A tyrosine on one strand of the target, a 2OG-Fe(II) oxygenase from Pseudomonadota, lies against both the third helix and the C-terminal tail of a 65-residue minibinder. All structures and binding effects described here are a model's predictions, presumably reasonable but never measured.

Target sequence: MTANKELRVIEHFYDAAESDSIYRRLLLEQNWPDNRYSVAGREFMLPRLQTWHADPGISYSYSNNLLQTRSWTPLLSDIRQKIEHFLNFSFNSVLVNLYRNGEDYVGWHADNEAELGERPFIASLTLGATRRFAFRHKKTAENGSILLGSGTLLVMQPDFQHHWLHSIPIDSELTQGRINLTFRKVIVPK

Starting binder: MSILEFIVENDFDLREVIDILIYELDILEEKQKNGEEDSEEIKKIIEELIKLLQEVSNHYYFGYQ

Computed backbone of the complex, before any changes:
Amino acid sequence: MTANKELRVIEHFYDAAESDSIYRRLLLEQNWPDNRYSVAGREFMLPRLQTWHADPGISYSYSNNLLQTRSWTPLLSDIRQKIEHFLNFSFNSVLVNLYRNGEDYVGWHADNEAELGERPFIASLTLGATRRFAFRHKKTAENGSILLGSGTLLVMQPDFQHHWLHSIPIDSELTQGRINLTFRKVIVPK
Amino acid sequence: MSILEFIVENDFDLREVIDILIYELDILEEKQKNGEEDSEEIKKIIEELIKLLQEVSNHYYFGYQ
């Protein structure tokens, strides 16, 4: 497996007992919204469930997303603080994704919205089921993947979003859920 | 390479892609309603465009992954 020099993987950032406890608490606490939405009168279903949380004065209305901005919860704040201390970096937002089973997914994308800056530094915590994180180089089509198990912190280094697309592919035999916490720093206009 | 991958890799304006898909779907659905063409072929094209619209819309409206 070719290591991707723009990804840093920290296994057991939380141990098994901690990550299992956090997974169960998030599953119950997040009040997951309906994954249906409409475009020009057509109803679609997002292939995962999501919540979005950010510091006061930051909202998804600076991007095109349809998620309502929520406040930080005590649990999410505790997780953020641990990650911030470990990385010596501050974040002001988190996207929480629930993949209910292996049929939930996210397709090829990059986290490259202008409000994240030119070289975003992004941290992603996995809880629950192990899922494949696939990446593909935008220009060369070089590809690879890593398995992200429970309690794993993935750091996407500043140029990752510029060079690579990434996805969480369908895993049809998987019945267990995965929660992913993607921590970002949204650039606040002055 | 899928159509979505092509769109993302070439930095197409996703809002503009969504608008084009909606416009094309409206045209094709009117043709189907009026019985103007092979309804099975039109149905297949409509289904493919709806799937693409969903994929692009998921990315555009929920792009923070």

That tyrosine is target Y37. Each variant makes one replacement in the incumbent, the best binder so far, and only improvements are carried forward.

Should E29→L be made in helix 2, predicted recognition of the target deteriorates sharply. The glutamate forms a salt bridge with target R42, which leucine cannot do, and the variant has no reliably modelled placement. The charge pair probably helps anchor this helix.

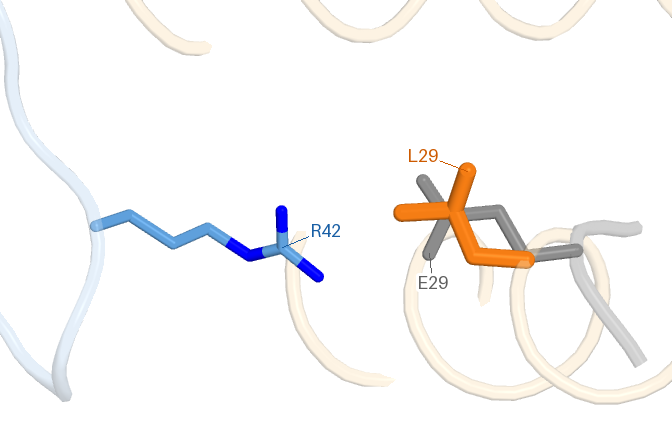
E29→L beside target R42, with the old side chain in gray, the new one in orange and target residues in blue. The close-ups each come from a single predicted structure, whose polar contacts are dashed; the text counts only contacts that most of the models share.

The Q65→E variant is predicted to bind more tightly than the incumbent, and replaces it. The terminal glutamine offers only a backbone hydrogen bond to target R184. Glutamate keeps this and adds a salt bridge with target R178, hydrogen bonds to target Y99, N180 and H166, and packing against target I168. A carboxylate appears well suited to this cluster of donors and positive charge.

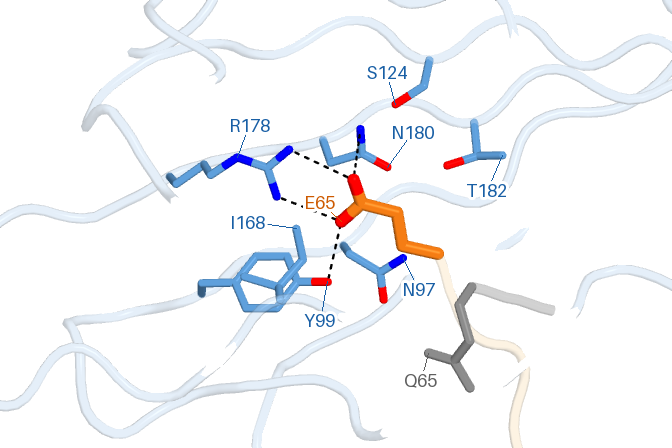
Q65→E among target Y99, I168, R178 and N180.

Following G63→S in the tail, the modelled complex shows essentially unchanged binding. Serine preserves glycine's backbone hydrogen bonds to target R48 and Q50, touches target L95 and hydrogen-bonds to target R184. These additions bring no evident benefit, and glycine stays.

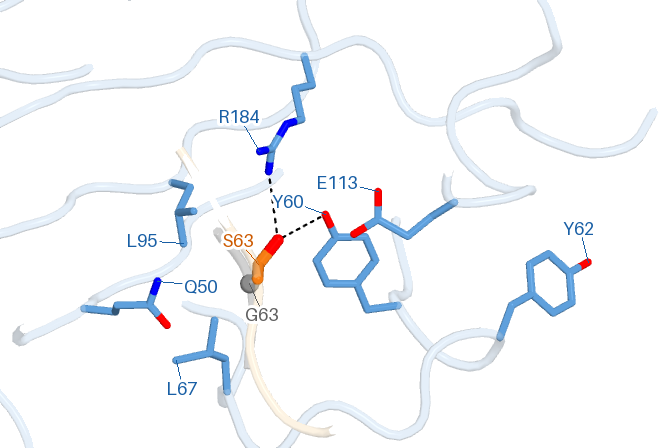
G63→S with target Q50, L95 and R184.

Y64→H, also in the tail, can be regarded as neutral for predicted binding. Histidine gives up the tyrosine's hydrogen bonds to target A110 and E113, but still rests on target H109 and keeps the backbone bond to target R184, which may suffice here.

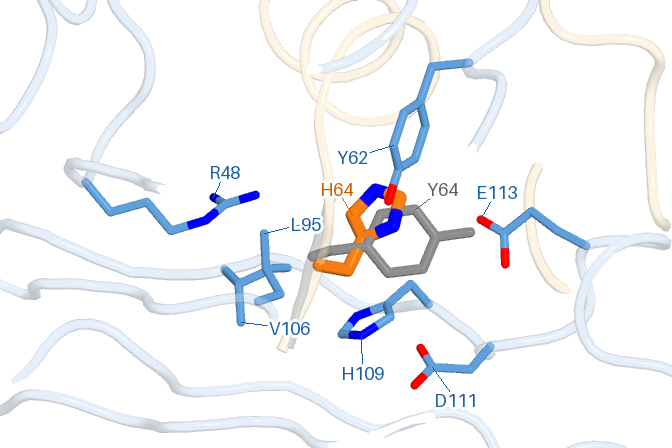
Y64→H near target V106, H109, D111 and E113.

For Y61→D, at the end of helix 3, computed binding is much lower. The tyrosine lies against target Y37 and L66 and pairs with the L66 backbone, whereas aspartate only grazes target Y62 and N64. Binder S57, Y60 and F62 also lose contacts, suggesting that the ring seats this whole segment.

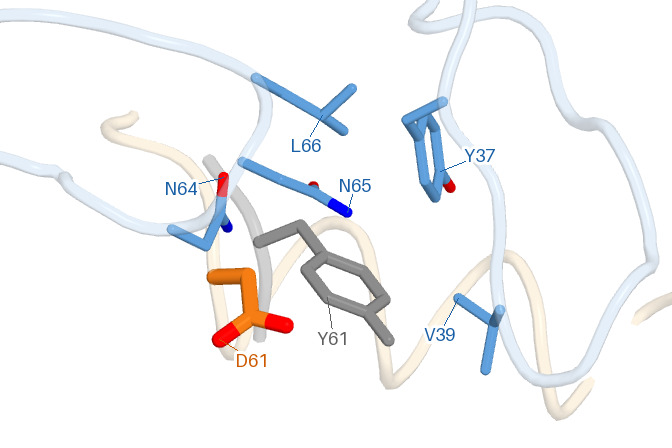
Y61→D with target Y37, N64 and L66.

Should S57→Y be made in helix 3, recognition is expected to deteriorate. Serine sits against target Y37 and hydrogen-bonds to it. Tyrosine touches target Y37 and V39 without that bond, and may be too bulky for so close an approach.

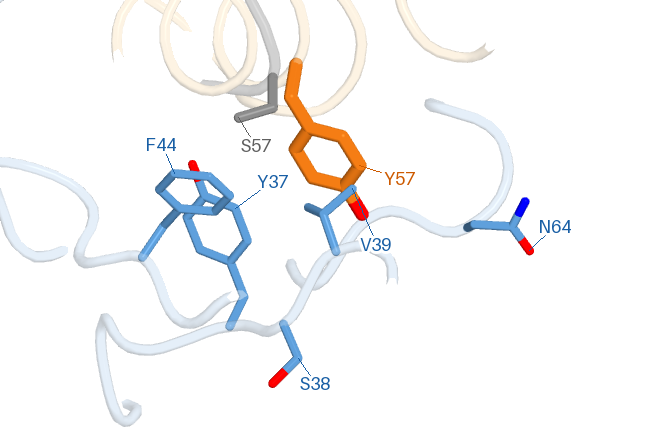
S57→Y beside target Y37 and V39.

The complex with the F62→W variant is modelled as tighter than the incumbent's, and tryptophan is carried forward. At the start of the tail, phenylalanine nestles among target Y37, L46, L66 and L67. The larger indole keeps these partners and reaches target N35 and Q50, plausibly filling the hollow better. Elsewhere, binder D11 and E55 gain hydrogen bonds to target N112 and Y105, respectively, while binder S57 loses its bond to target Y37.

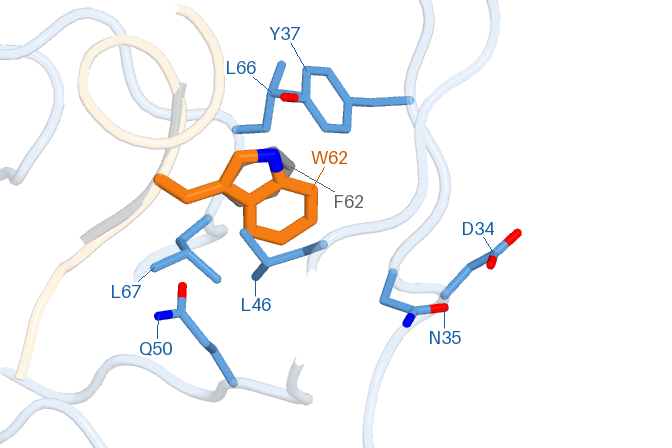
F62→W among target N35, Y37, L46, Q50, L66 and L67.

Following Y60→M in helix 3, the complex shows impaired predicted binding. The tyrosine both leans on and hydrogen-bonds to target N64, while methionine merely brushes target N64 and N65. This polar loop seems to prefer a hydroxyl-bearing ring to a flexible nonpolar chain.

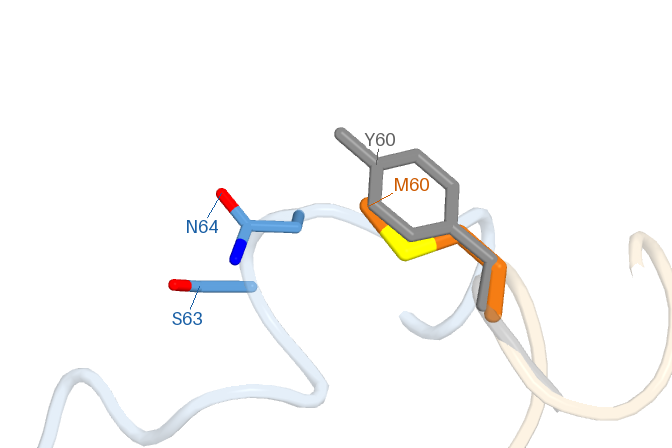
Y60→M next to target S63 and N64.

Q54→E, in helix 3, amounts to a severe downgrade to computed binding. Glutamine lies against target F44 and hydrogen-bonds to the backbone of target M45; with glutamate, the binder's position becomes uncertain. The two side chains are similar in shape, so the likely cause is the lost amide donor or the added charge.

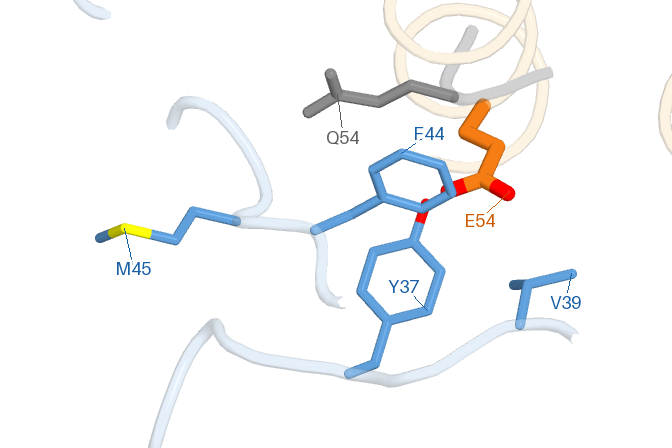
Q54→E, superimposed on the earlier design's pose, with target Y37, F44 and M45.

For G63→W, predicted binding is lower. The backbone bonds to target R48 and Q50 persist, and the indole adds packing that includes target W52, L67 and L95, while binder L25 parts from target R42. The contacts do not readily explain the decline, although tolerance of serine here suggests a size limit.

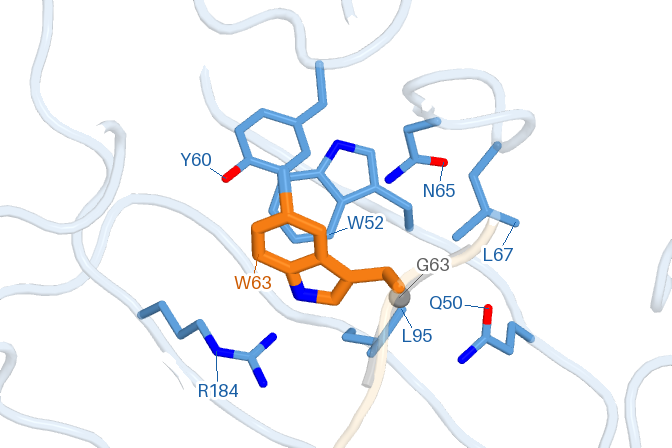
G63→W among target Q50, W52, L67, L95 and R184.

Should I22→W be made in helix 2, modelled recognition deteriorates greatly. Isoleucine rests on target A40, and no dependable arrangement emerges with tryptophan. The indole is probably too large for this close nonpolar contact.

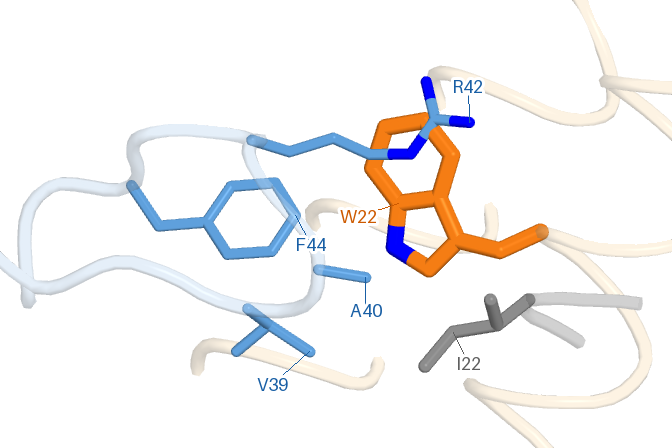
I22→W, overlaid on the earlier design's pose, with target V39, A40 and R42.

The W62→V variant is expected to bind less tightly than the incumbent. Valine reaches only target L46 and P47, giving up the indole's packing with target Y37, L66 and L67, among others. Taken with the phenylalanine result, this suggests that the hollow rewards a broad aromatic surface.

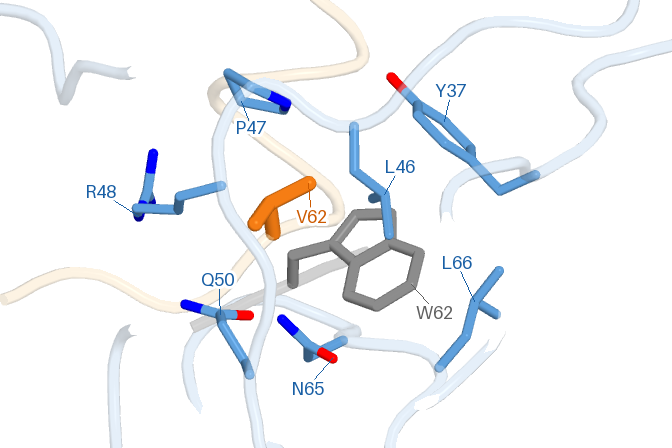
W62→V with target Y37, L46, P47 and L66.

Following Y64→H, now in a binder carrying W62, computed binding is about the same. The tyrosine's packing against target V106 and H109 gives way to hydrogen bonds with target H109, D111 and E113, and the backbone bond to target R184 remains. Binder Q54 and E65 lose bonds to target Y37 and N180, respectively, perhaps offsetting the gains.

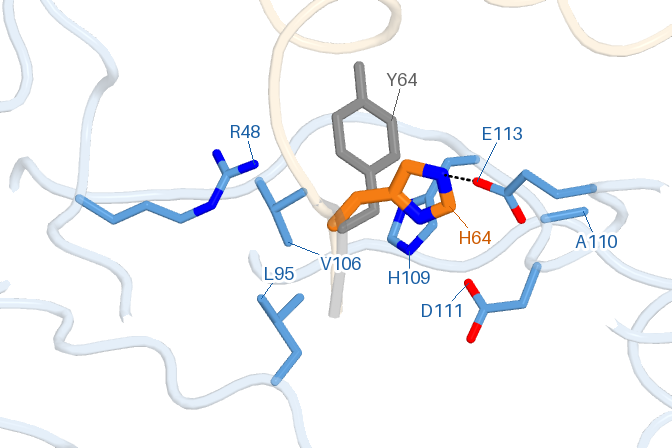
Y64→H beside target V106, H109, D111 and E113.

N58→V, in helix 3, counts as a major downgrade to predicted binding. Asparagine hydrogen-bonds to target Y37 through both side chain and backbone, and touches target L46. The valine variant cannot be placed with confidence, possibly because its branched side chain lacks a polar group and fits poorly here.

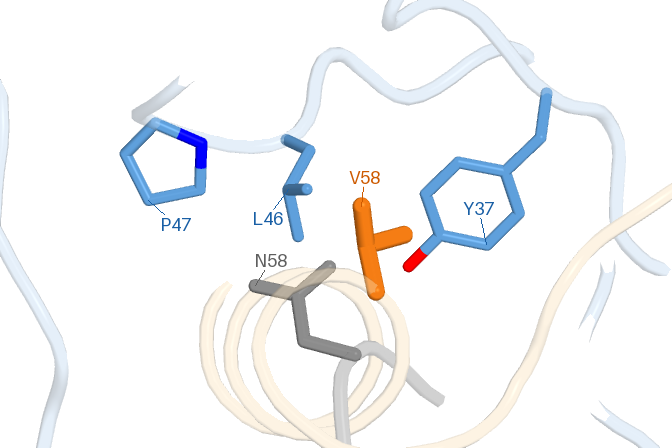
N58→V, laid over the earlier design's pose, with target Y37, L46 and P47.

For H59→Q, in helix 3, modelled binding is higher, and the variant becomes the incumbent. Histidine rests against target H109, whereas glutamine hydrogen-bonds to the backbone of target W108. Binder Y64 also gains contacts with target A110 and D111, so the flexible amide may improve the fit along this target loop.

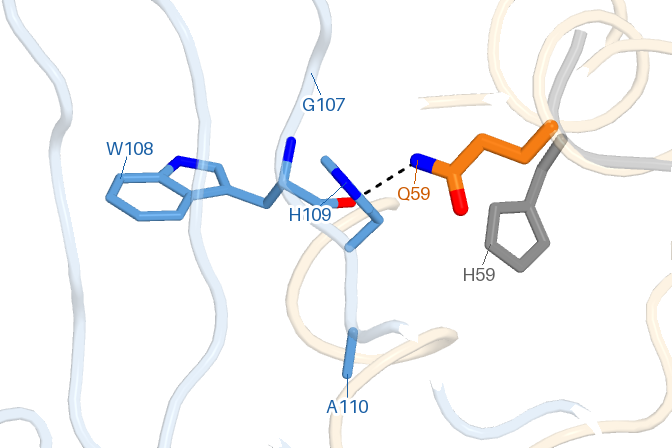
H59→Q beside target W108, H109 and A110.

Should Y64→H be made with binder Q59 in place, recognition is predicted to deteriorate. Histidine keeps the hydrogen bond to target E113, but exchanges those to target A110 and R184 for backbone bonds to target R48 and Q50. Binder V8, E9 and D11 lose contacts while binder N58 and Y61 gain some. The earlier neutral results suggest that this replacement's effect depends on its surroundings.

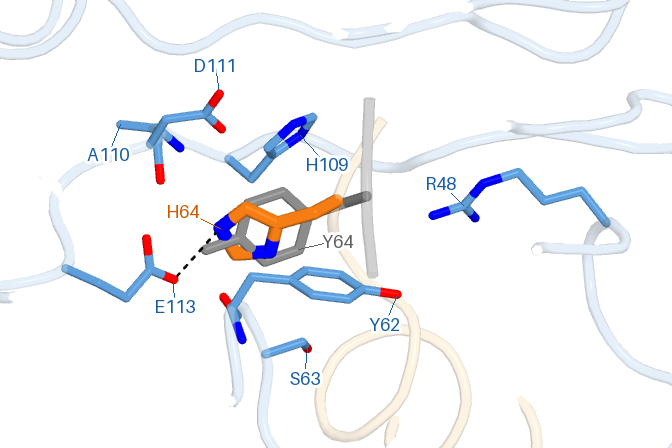
Y64→H with target R48, H109, A110, D111 and E113.

The complex with the S57→Q variant is computed to be far weaker than the incumbent's. Serine lies against target Y37, and glutamine leaves the binder without a credible placement. Space again seems limited, though size alone does not explain why glutamine costs more than tyrosine did in an earlier incumbent.

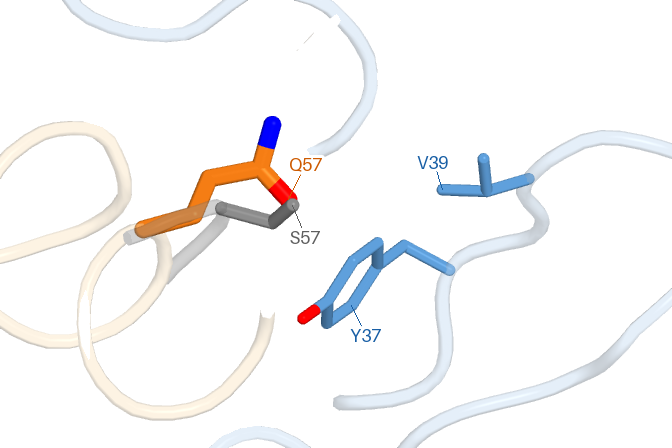
S57→Q near target Y37 and V39.

The best design combines Q65→E, F62→W and H59→Q, and is predicted to bind far better than the starting binder, with a confidently modelled interface.

Final binder: MSILEFIVENDFDLREVIDILIYELDILEEKQKNGEEDSEEIKKIIEELIKLLQEVSNQYYWGYE

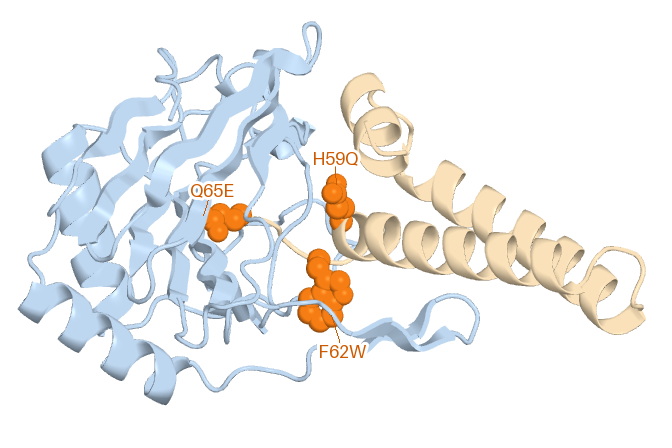
The final complex, with the target in pale blue, the binder in pale orange and the side chains that differ from the start as orange spheres.

The predictions favor a binder whose third helix and tail surround target Y37 and its nonpolar neighbors, using a small serine at 57, asparagine at 58, tyrosine at 61 and a large aromatic at 62, where tryptophan does best of those tried. They also favor glutamines at binder positions 54 and 59 to meet the target backbone, tyrosines at 60 and 64 along polar target loops, and a compact hydrophobic residue at 22. Glutamates at binder positions 29 and 65 pair with target R42 and R178, respectively.

The same predictions argue against acidic side chains at binder positions 54 and 61, tryptophan at 22 or 63, enlarging 57, shrinking 62, and exchanging the polar groups at 29, 58 or 60 for nonpolar ones.